Engineer: The target is an HPt domain-containing protein from Echinicola: MYELINKDVIFQFLGDDPELIRPMLEMVMNNNLTELDELDSLFDEGNYEEVRIKVHKAKSAMGYVGASSTKKMLQEIEKDVPNIYPQNITALKADIEIIKREISDFLGTLS

The starting antibody Fv, numbered sequentially along each chain, is: VH: QVQLVQSGAEVKKPGASVKVSCKAFGYTFTSHEIHWVRQAPGQGLEWVGWINPNSGETNYAQKFQGRVTMTRDTSISTAYMELSRLRSDDTAVYYCARLKNTVRTLTIWGQGTMVTVSS VL: DIQMTQSPSSVSASVGDRVTIACRASESVGLFLNWYQQRPGKAPQLLIYAASKLQSGVPSRFSGSGSGTDFTLTINSLQPEDFATYYCQQNWDESFTFGGGTKLEIK

A model of the two together, with the target as the first chain:
Amino acid sequence: MYELINKDVIFQFLGDDPELIRPMLEMVMNNNLTELDELDSLFDEGNYEEVRIKVHKAKSAMGYVGASSTKKMLQEIEKDVPNIYPQNITALKADIEIIKREISDFLGTLS
Amino acid sequence: QVQLVQSGAEVKKPGASVKVSCKAFGYTFTSHEIHWVRQAPGQGLEWVGWINPNSGETNYAQKFQGRVTMTRDTSISTAYMELSRLRSDDTAVYYCARLKNTVRTLTIWGQGTMVTVSS
Amino acid sequence: DIQMTQSPSSVSASVGDRVTIACRASESVGLFLNWYQQRPGKAPQLLIYAASKLQSGVPSRFSGSGSGTDFTLTINSLQPEDFATYYCQQNWDESFTFGGGTKLEIK
């Protein structure tokens, strides 16, 4: 049972095939979520377009893991980075830490 | 038997709009996204967008933002694609296709609707 | 939108030949790359999904490989029915973009 990710959505996208699920979740963890570490510096530089691009990619990844509330937060940030990013970054970071842990736990359940 | 049946061919002038229909048979219409893909004569496939028939949510290719509208009528299991401000390079066969929910691929296709835009 | 680039745009080959077709994504799509076959006058048909998985009913002479940004479709020992146009298509993000296609013609 997971707070943010949804294993039924993961299975819907990939079926019950660990050979597809594991690489996809590892890509989300290692690439999409780690790119978000750059957001504060990009925002401080005024590079809102790069923030939007990374947020957009993370939004797609959240759809594949079924993290719908986090996906909605990313959708709102994507619409208006200068104004919405500062309002949401603390909650987003908290969600990301939970999602990373939940993905790791889910990967541990795969045979 | 699962099937998508599209409306007939259309001839339009530049500046007009066209609305193509896609009627679903043999499955629960609201359970699968409907995607639209076009193909100009002698050219490749071009993804236009999708609609979720349950929620009405849509997503359009950047190229078509502002000109395409996708809708559906769940009471008759029919999806629609409307393209406005038509240009001659919108001449194409327009396909609807049903998304397979597992692995999200396009496995059931309509027969195609030829839309010709000529002056 | 993620752009998909196919090469070559066409290839001439003989029955029995081995053919490879390349597809490149403008950004990583992981394993979310599909291949479609389209015969003249017909709607496309799914051939390979998830980079390397054969759709049901597809002959084993078709294979796919790659991940991230670079992908290959291989057809071993071409048959007459394989002369068609082939498209790659990403389904990683919500925009489902296609490559430009590769027309496979009989030599």

Analyst: All structures and binding outcomes here are computed predictions, not measurements.

Engineer: What happens with heavy-chain N101→Y/T102→R plus light-chain L31→I/W92→D? The heavy-chain pair grazes the target around Q12 and F13, L31 rests on target P23, and W92 covers target M27, A61 and Y64.

Analyst: The calculation strongly disfavors it, and no reliable pose emerges. Putting a charge against that nonpolar patch is a plausible cause, though the substitutions aren't separated.

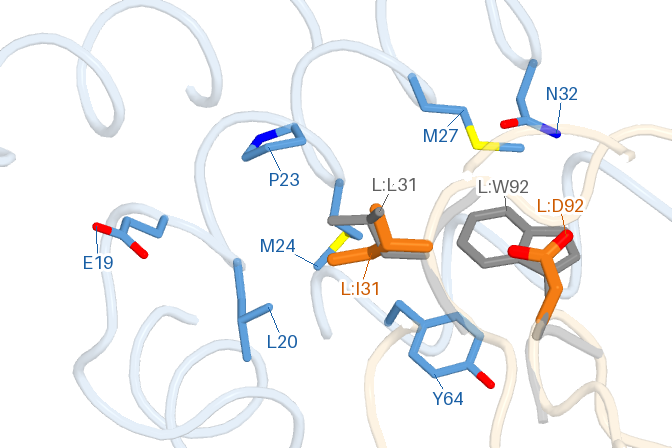
Light-chain W92→D/L31→I laid onto the parent's pose near target P23, M27 and Y64, with old side chains gray, new ones orange and target residues blue. The close-ups each come from a single predicted structure, whose polar contacts are dashed; some don't hold up in repeat predictions, and the text doesn't count them.

Engineer: And heavy-chain N101→S/T102→N alone, where CDR-H3 skims target Q12 through G15?

Analyst: That is disfavored, with no dependable placement. Such faint original contacts don't explain the loss.

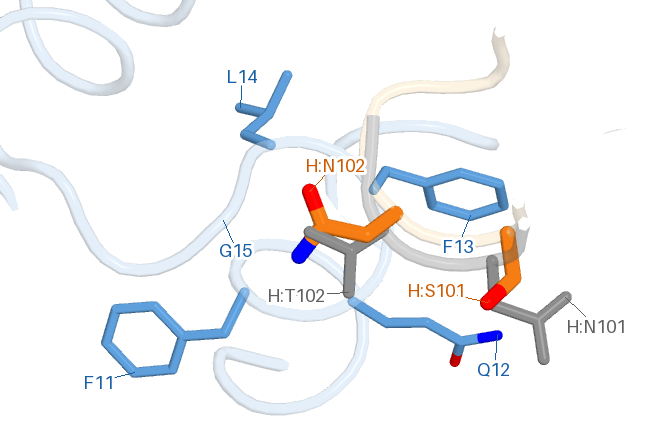
Heavy-chain N101→S/T102→N beside target F11 through G15.

Engineer: In CDR-L1, S28 brushes target M27 and L31 meets target P23. How does light-chain S28→R/L31→D fare?

Analyst: The calculation disfavors the pair. The pose is uncertain, but aspartate probably makes a poor replacement for leucine against a nonpolar proline ring.

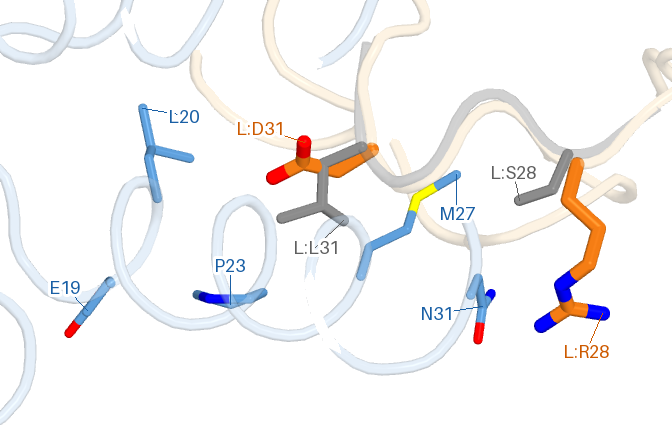
Light-chain S28→R/L31→D laid onto the parent's pose near target P23 and M27.

Engineer: What about heavy-chain N101→Q with light-chain E27→A/F32→P/N91→Q? N101 makes little contact, E27 pairs with target K57, F32 lies against target L14 and M24, and N91's backbone hydrogen-bonds to target Y64.

Analyst: This variant is disfavored and can't be placed reliably. It removes a charge partner and an aromatic ring, and proline may also distort CDR-L1.

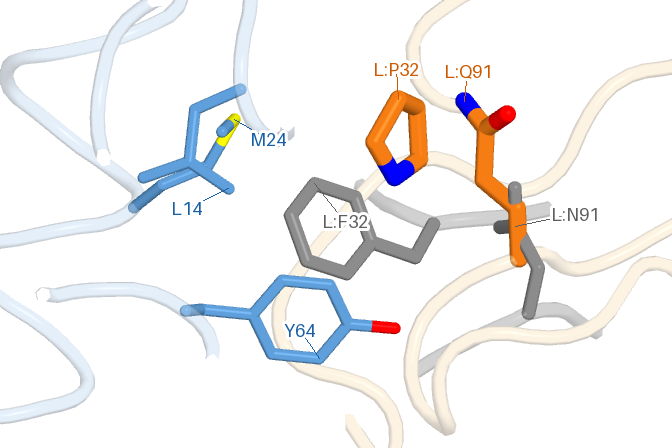
Light-chain F32→P/N91→Q with target L14, M24 and Y64.

Engineer: Light-chain G30 just reaches target M27, while light-chain E94 in CDR-L3 forms a salt bridge with target K71. What does G30→F/E94→Y do?

Analyst: It is disfavored by the calculation, so the starting design remains the parent. With no trustworthy pose, I can only suspect crowding at the glycine site or loss of the salt bridge.

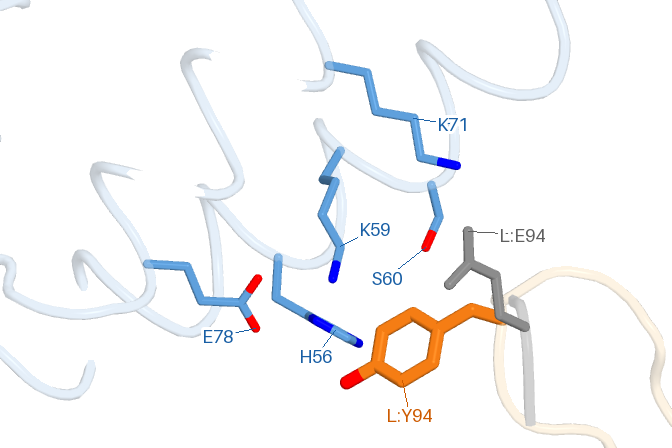
Light-chain E94→Y laid onto the parent's pose near target H56, K59 and K71.

Engineer: How about heavy-chain N101→Q/V103→F? N101 grazes target Q12 and F13, and V103 shares a backbone-to-backbone hydrogen bond with that F13.

Analyst: The calculation favors it, and it becomes the parent. Heavy-chain Q101 settles against target Q12, while heavy-chain F103 keeps the backbone bond and reaches target L14 and L20. Heavy-chain T102 gains a hydrogen bond to the target's Q12 backbone. Light-chain L31 moves from target P23 to L20 and M24, and light-chain K53 loses its salt bridge to target E19. The phenyl ring probably fills hydrophobic space beyond valine's reach, but either substitution could contribute.

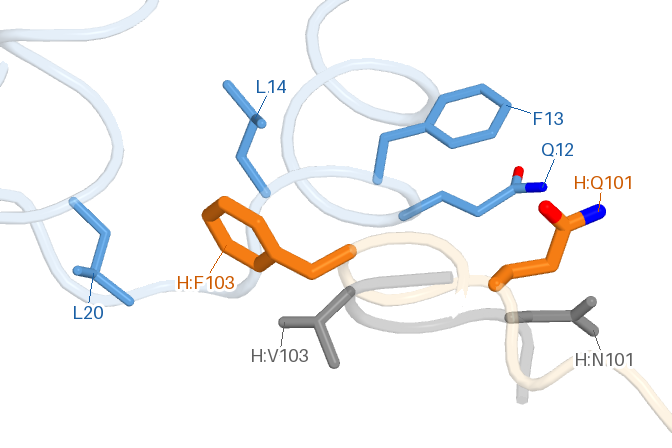
Heavy-chain N101→Q/V103→F with target Q12, F13, L14 and L20.

Engineer: In this parent, heavy-chain R104 lies against target F13 and Y64, and light-chain L31 against target L20 and M24. What comes of R104→W/L31→I?

Analyst: That pair is heavily disfavored. Tryptophan keeps arginine's partners, isoleucine loses target M24, and light-chain F32 trades target Y64 for F13. The bulky indole may disturb its neighbors' packing, although isoleucine could share the blame.

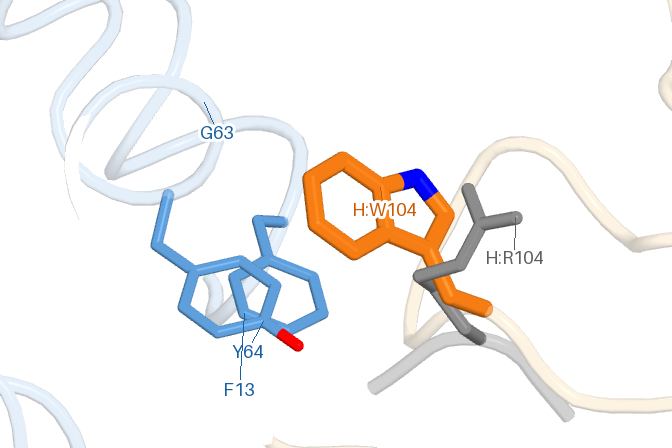
Heavy-chain R104→W with target F13, G63 and Y64.

Engineer: What about light-chain E27→V by itself, at the salt bridge with target K57?

Analyst: The calculation disfavors it. Valine finds no lasting contact with the target, which suggests the charge pair is useful.

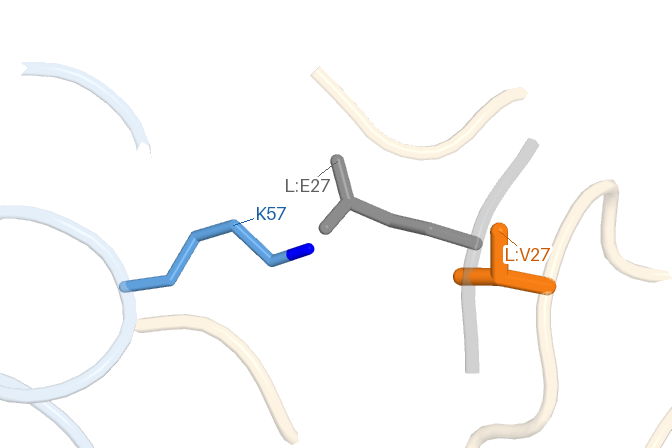
Light-chain E27→V beside target K57.

Engineer: Light-chain W92 now spans target M24, M27, A61 and Y64, with a backbone hydrogen bond to that tyrosine. How does W92→M compare?

Analyst: Methionine is disfavored. Of those contacts it retains only target M27, and gains nearby, including a hydrogen bond from light-chain D93 to target H56, don't compensate. A flexible chain probably covers this helical surface less well than a flat ring.

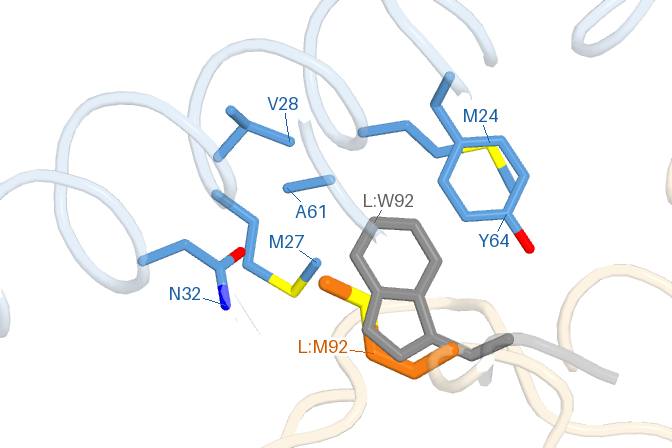
Light-chain W92→M with target M24, M27, A61 and Y64.

Engineer: Take heavy-chain T102→V with light-chain S28→V/F32→W/K53→H. T102 bonds to the target's Q12 backbone, S28 brushes target M27, and F32 contacts target L14, M24 and Y64. K53, in CDR-L2, pairs with target D17 and leans on L20.

Analyst: The combination is disfavored by the calculation. Both valines make only glancing contact, tryptophan keeps phenylalanine's partners, and histidine holds only target L20. Losing the hydrogen bond and salt bridge with little new packing may account for it.

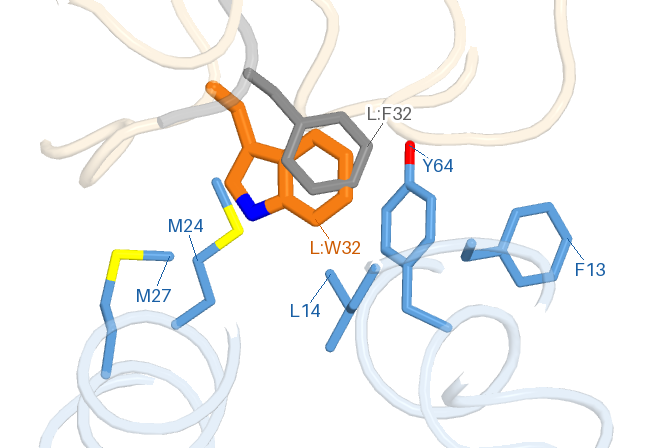
Light-chain F32→W with target L14, M24 and Y64.

Engineer: Light-chain S95 in CDR-L3 has no persistent target contact. What does S95→P do?

Analyst: Proline is favored by the calculation and is carried forward. It makes no persistent contact either, but light-chain D93 now hydrogen-bonds to target H56 and S60. Proline restricts the backbone, so it may hold the loop in a shape that presents that aspartate.

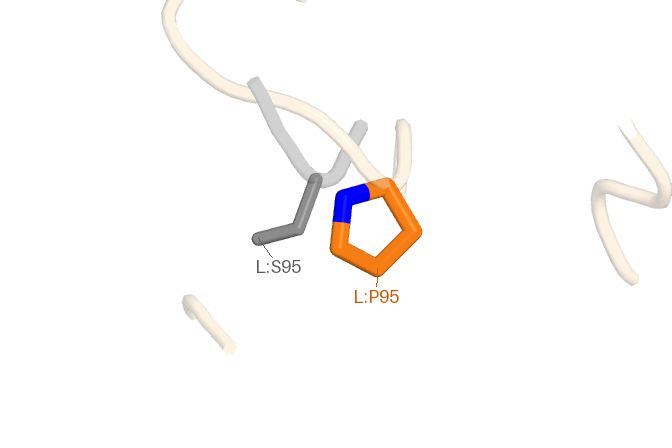
Light-chain S95→P, with no target residue close enough to draw.

Engineer: What about heavy-chain Q101→Y/R104→K with light-chain G30→N/F32→Y? Q101 touches target Q12 and F13, while R104 touches target F13 and hydrogen-bonds to Y64. G30 skims target M24 and M27, and F32 sits against target L14, M24 and Y64.

Analyst: The calculation disfavors this by a wide margin, and the pose shifts. Light-chain Y32 bonds to the target's L20 backbone and leaves Y64, while light-chain N30 meets target P23. Target Y64 also loses its hydrogen bonds from heavy-chain position 104 and light-chain N91. New polar contacts elsewhere apparently can't make up for the disruption around that tyrosine.

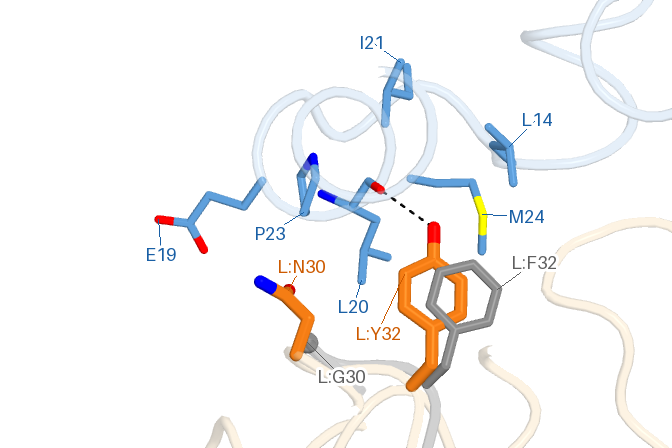
Light-chain G30→N/F32→Y near target L20, P23 and M24, with the parent laid onto the new pose.

Engineer: And light-chain G30→H alone, where glycine skims target M24 and M27?

Analyst: It is strongly disfavored, leaving no credible pose. There may be little room for a side chain, or the loop may need glycine's backbone freedom. Either would fit the phenylalanine and asparagine variants too.

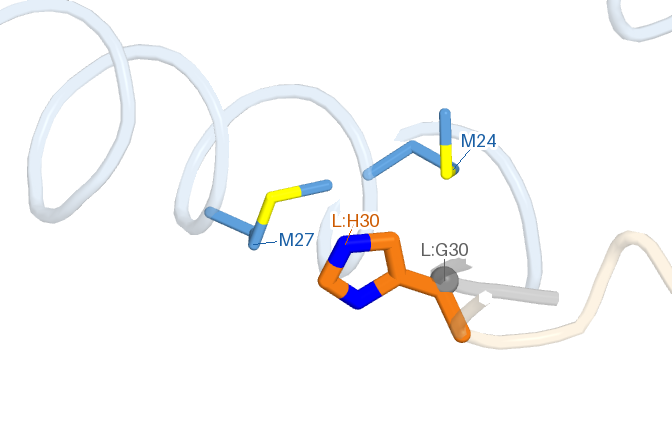
Light-chain G30→H beside target M24 and M27.

Engineer: How does heavy-chain T102→V with light-chain F32→R fare? The threonine bonds to the target's Q12 backbone, and the ring contacts target L14, M24 and Y64.

Analyst: The calculation sharply disfavors it, and its placement is unresolved. Burying arginine's charge among those nonpolar side chains is a likely cost, alongside the loss of threonine's hydroxyl.

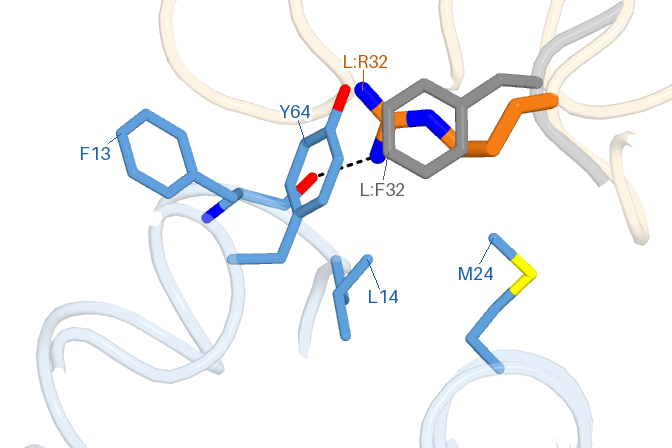
Light-chain F32→R with target F13, L14, M24 and Y64.

Engineer: Consider heavy-chain R104→S with light-chain L31→V. The arginine engages target F13 and Y64, and the leucine target L20 and M24.

Analyst: The calculation is about indifferent, so the parent stays. Serine scarcely reaches target Y64, valine keeps only target M24, and the salt bridge to target D17 disappears. Meanwhile light-chain W92 trades target A61 for V28, and the backbone of light-chain E94 takes over the bond to target H56. These adjustments may offset the losses, and the arginine appears dispensable in this setting.

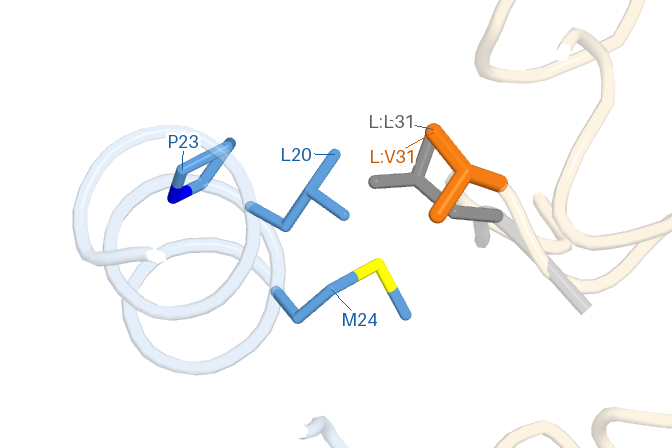
Light-chain L31→V with target L20, P23 and M24.

Engineer: What about light-chain W92→Y, where the indole covers target M24, M27, A61 and Y64?

Analyst: Tyrosine is strongly disfavored by the calculation. It loses target A61, keeps the others and adds a hydrogen bond to target N32. Its hydroxyl may be costly to bury, but the contacts don't explain so large a drop.

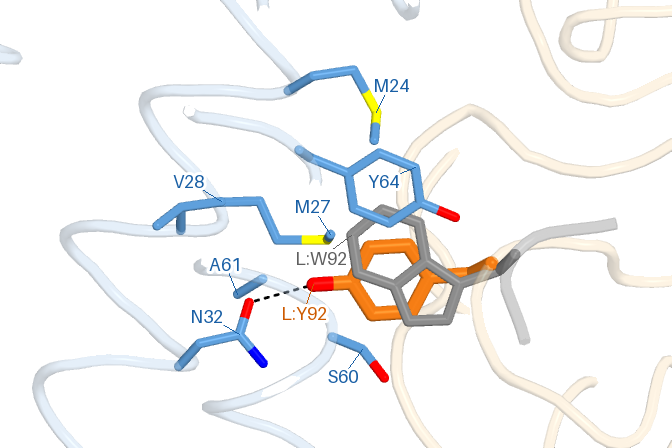
Light-chain W92→Y with target M27, N32, A61 and Y64.

Engineer: And heavy-chain T102→L with light-chain K53→R/N91→T/W92→F? T102 bonds to the target's Q12 backbone, and K53 contacts target D17 and L20. N91 and W92 both bond to target Y64 through their backbones, with the indole on that same patch.

Analyst: This variant is favored by the calculation and becomes the parent. Heavy-chain L102 exchanges the hydrogen bond for packing against target L14. Light-chain R53 and T91 preserve their predecessors' contacts, light-chain F92 keeps all but target M24, and light-chain A50 gains target L20. Heavy-chain Q101 loses target F13, and heavy-chain R104 loses its hydrogen bond to target Y64. Better hydrophobic coverage may be the reason, but no single substitution can take the credit.

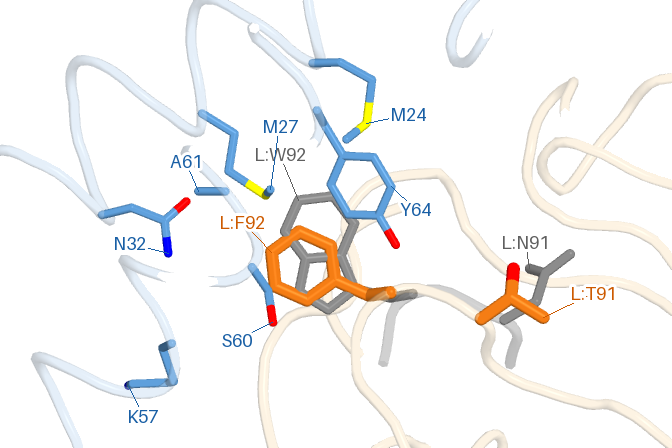
Light-chain N91→T/W92→F with target M27, A61 and Y64.

Engineer: Which design comes out best overall?

Analyst: That one, which the calculation strongly favors over the start. It carries heavy-chain N101→Q/T102→L/V103→F and light-chain K53→R/N91→T/W92→F/S95→P, and its interface is confidently predicted. Its sequence is: VH: QVQLVQSGAEVKKPGASVKVSCKAFGYTFTSHEIHWVRQAPGQGLEWVGWINPNSGETNYAQKFQGRVTMTRDTSISTAYMELSRLRSDDTAVYYCARLKQLFRTLTIWGQGTMVTVSS VL: DIQMTQSPSSVSASVGDRVTIACRASESVGLFLNWYQQRPGKAPQLLIYAASRLQSGVPSRFSGSGSGTDFTLTINSLQPEDFATYYCQQTFDEPFTFGGGTKLEIK

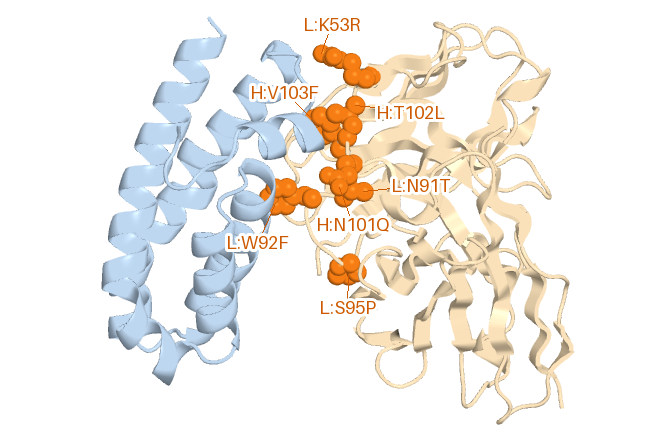
The final complex, with the target pale blue, the binder pale orange and side chains that differ from the start as orange spheres.

Engineer: So what does this target want from a binder?

Analyst: The predictions favor nonpolar coverage of target L14, L20 and M24, supplied by leucines at heavy-chain 102 and light-chain 31 and phenylalanines at heavy-chain 103 and light-chain 32. At light-chain 92 they favor an aromatic ring without a hydroxyl, phenylalanine or tryptophan, against target M27, A61 and Y64. Backbone hydrogen bonds tie heavy-chain 103 to target F13, and light-chain 91 and 92 to target Y64.

Around that core, the favored designs keep light-chain E27, a positive charge at light-chain 53 facing target D17, and glycine at light-chain 30. Light-chain P95 seems to help the nearby D93 reach target H56 and S60. The predictions argue against histidine at light-chain 30 and methionine or tyrosine at light-chain 92. Charges at light-chain 31, 32 or 92 and tryptophan at heavy-chain 104 also look unfavorable, though that evidence comes only from combined substitutions.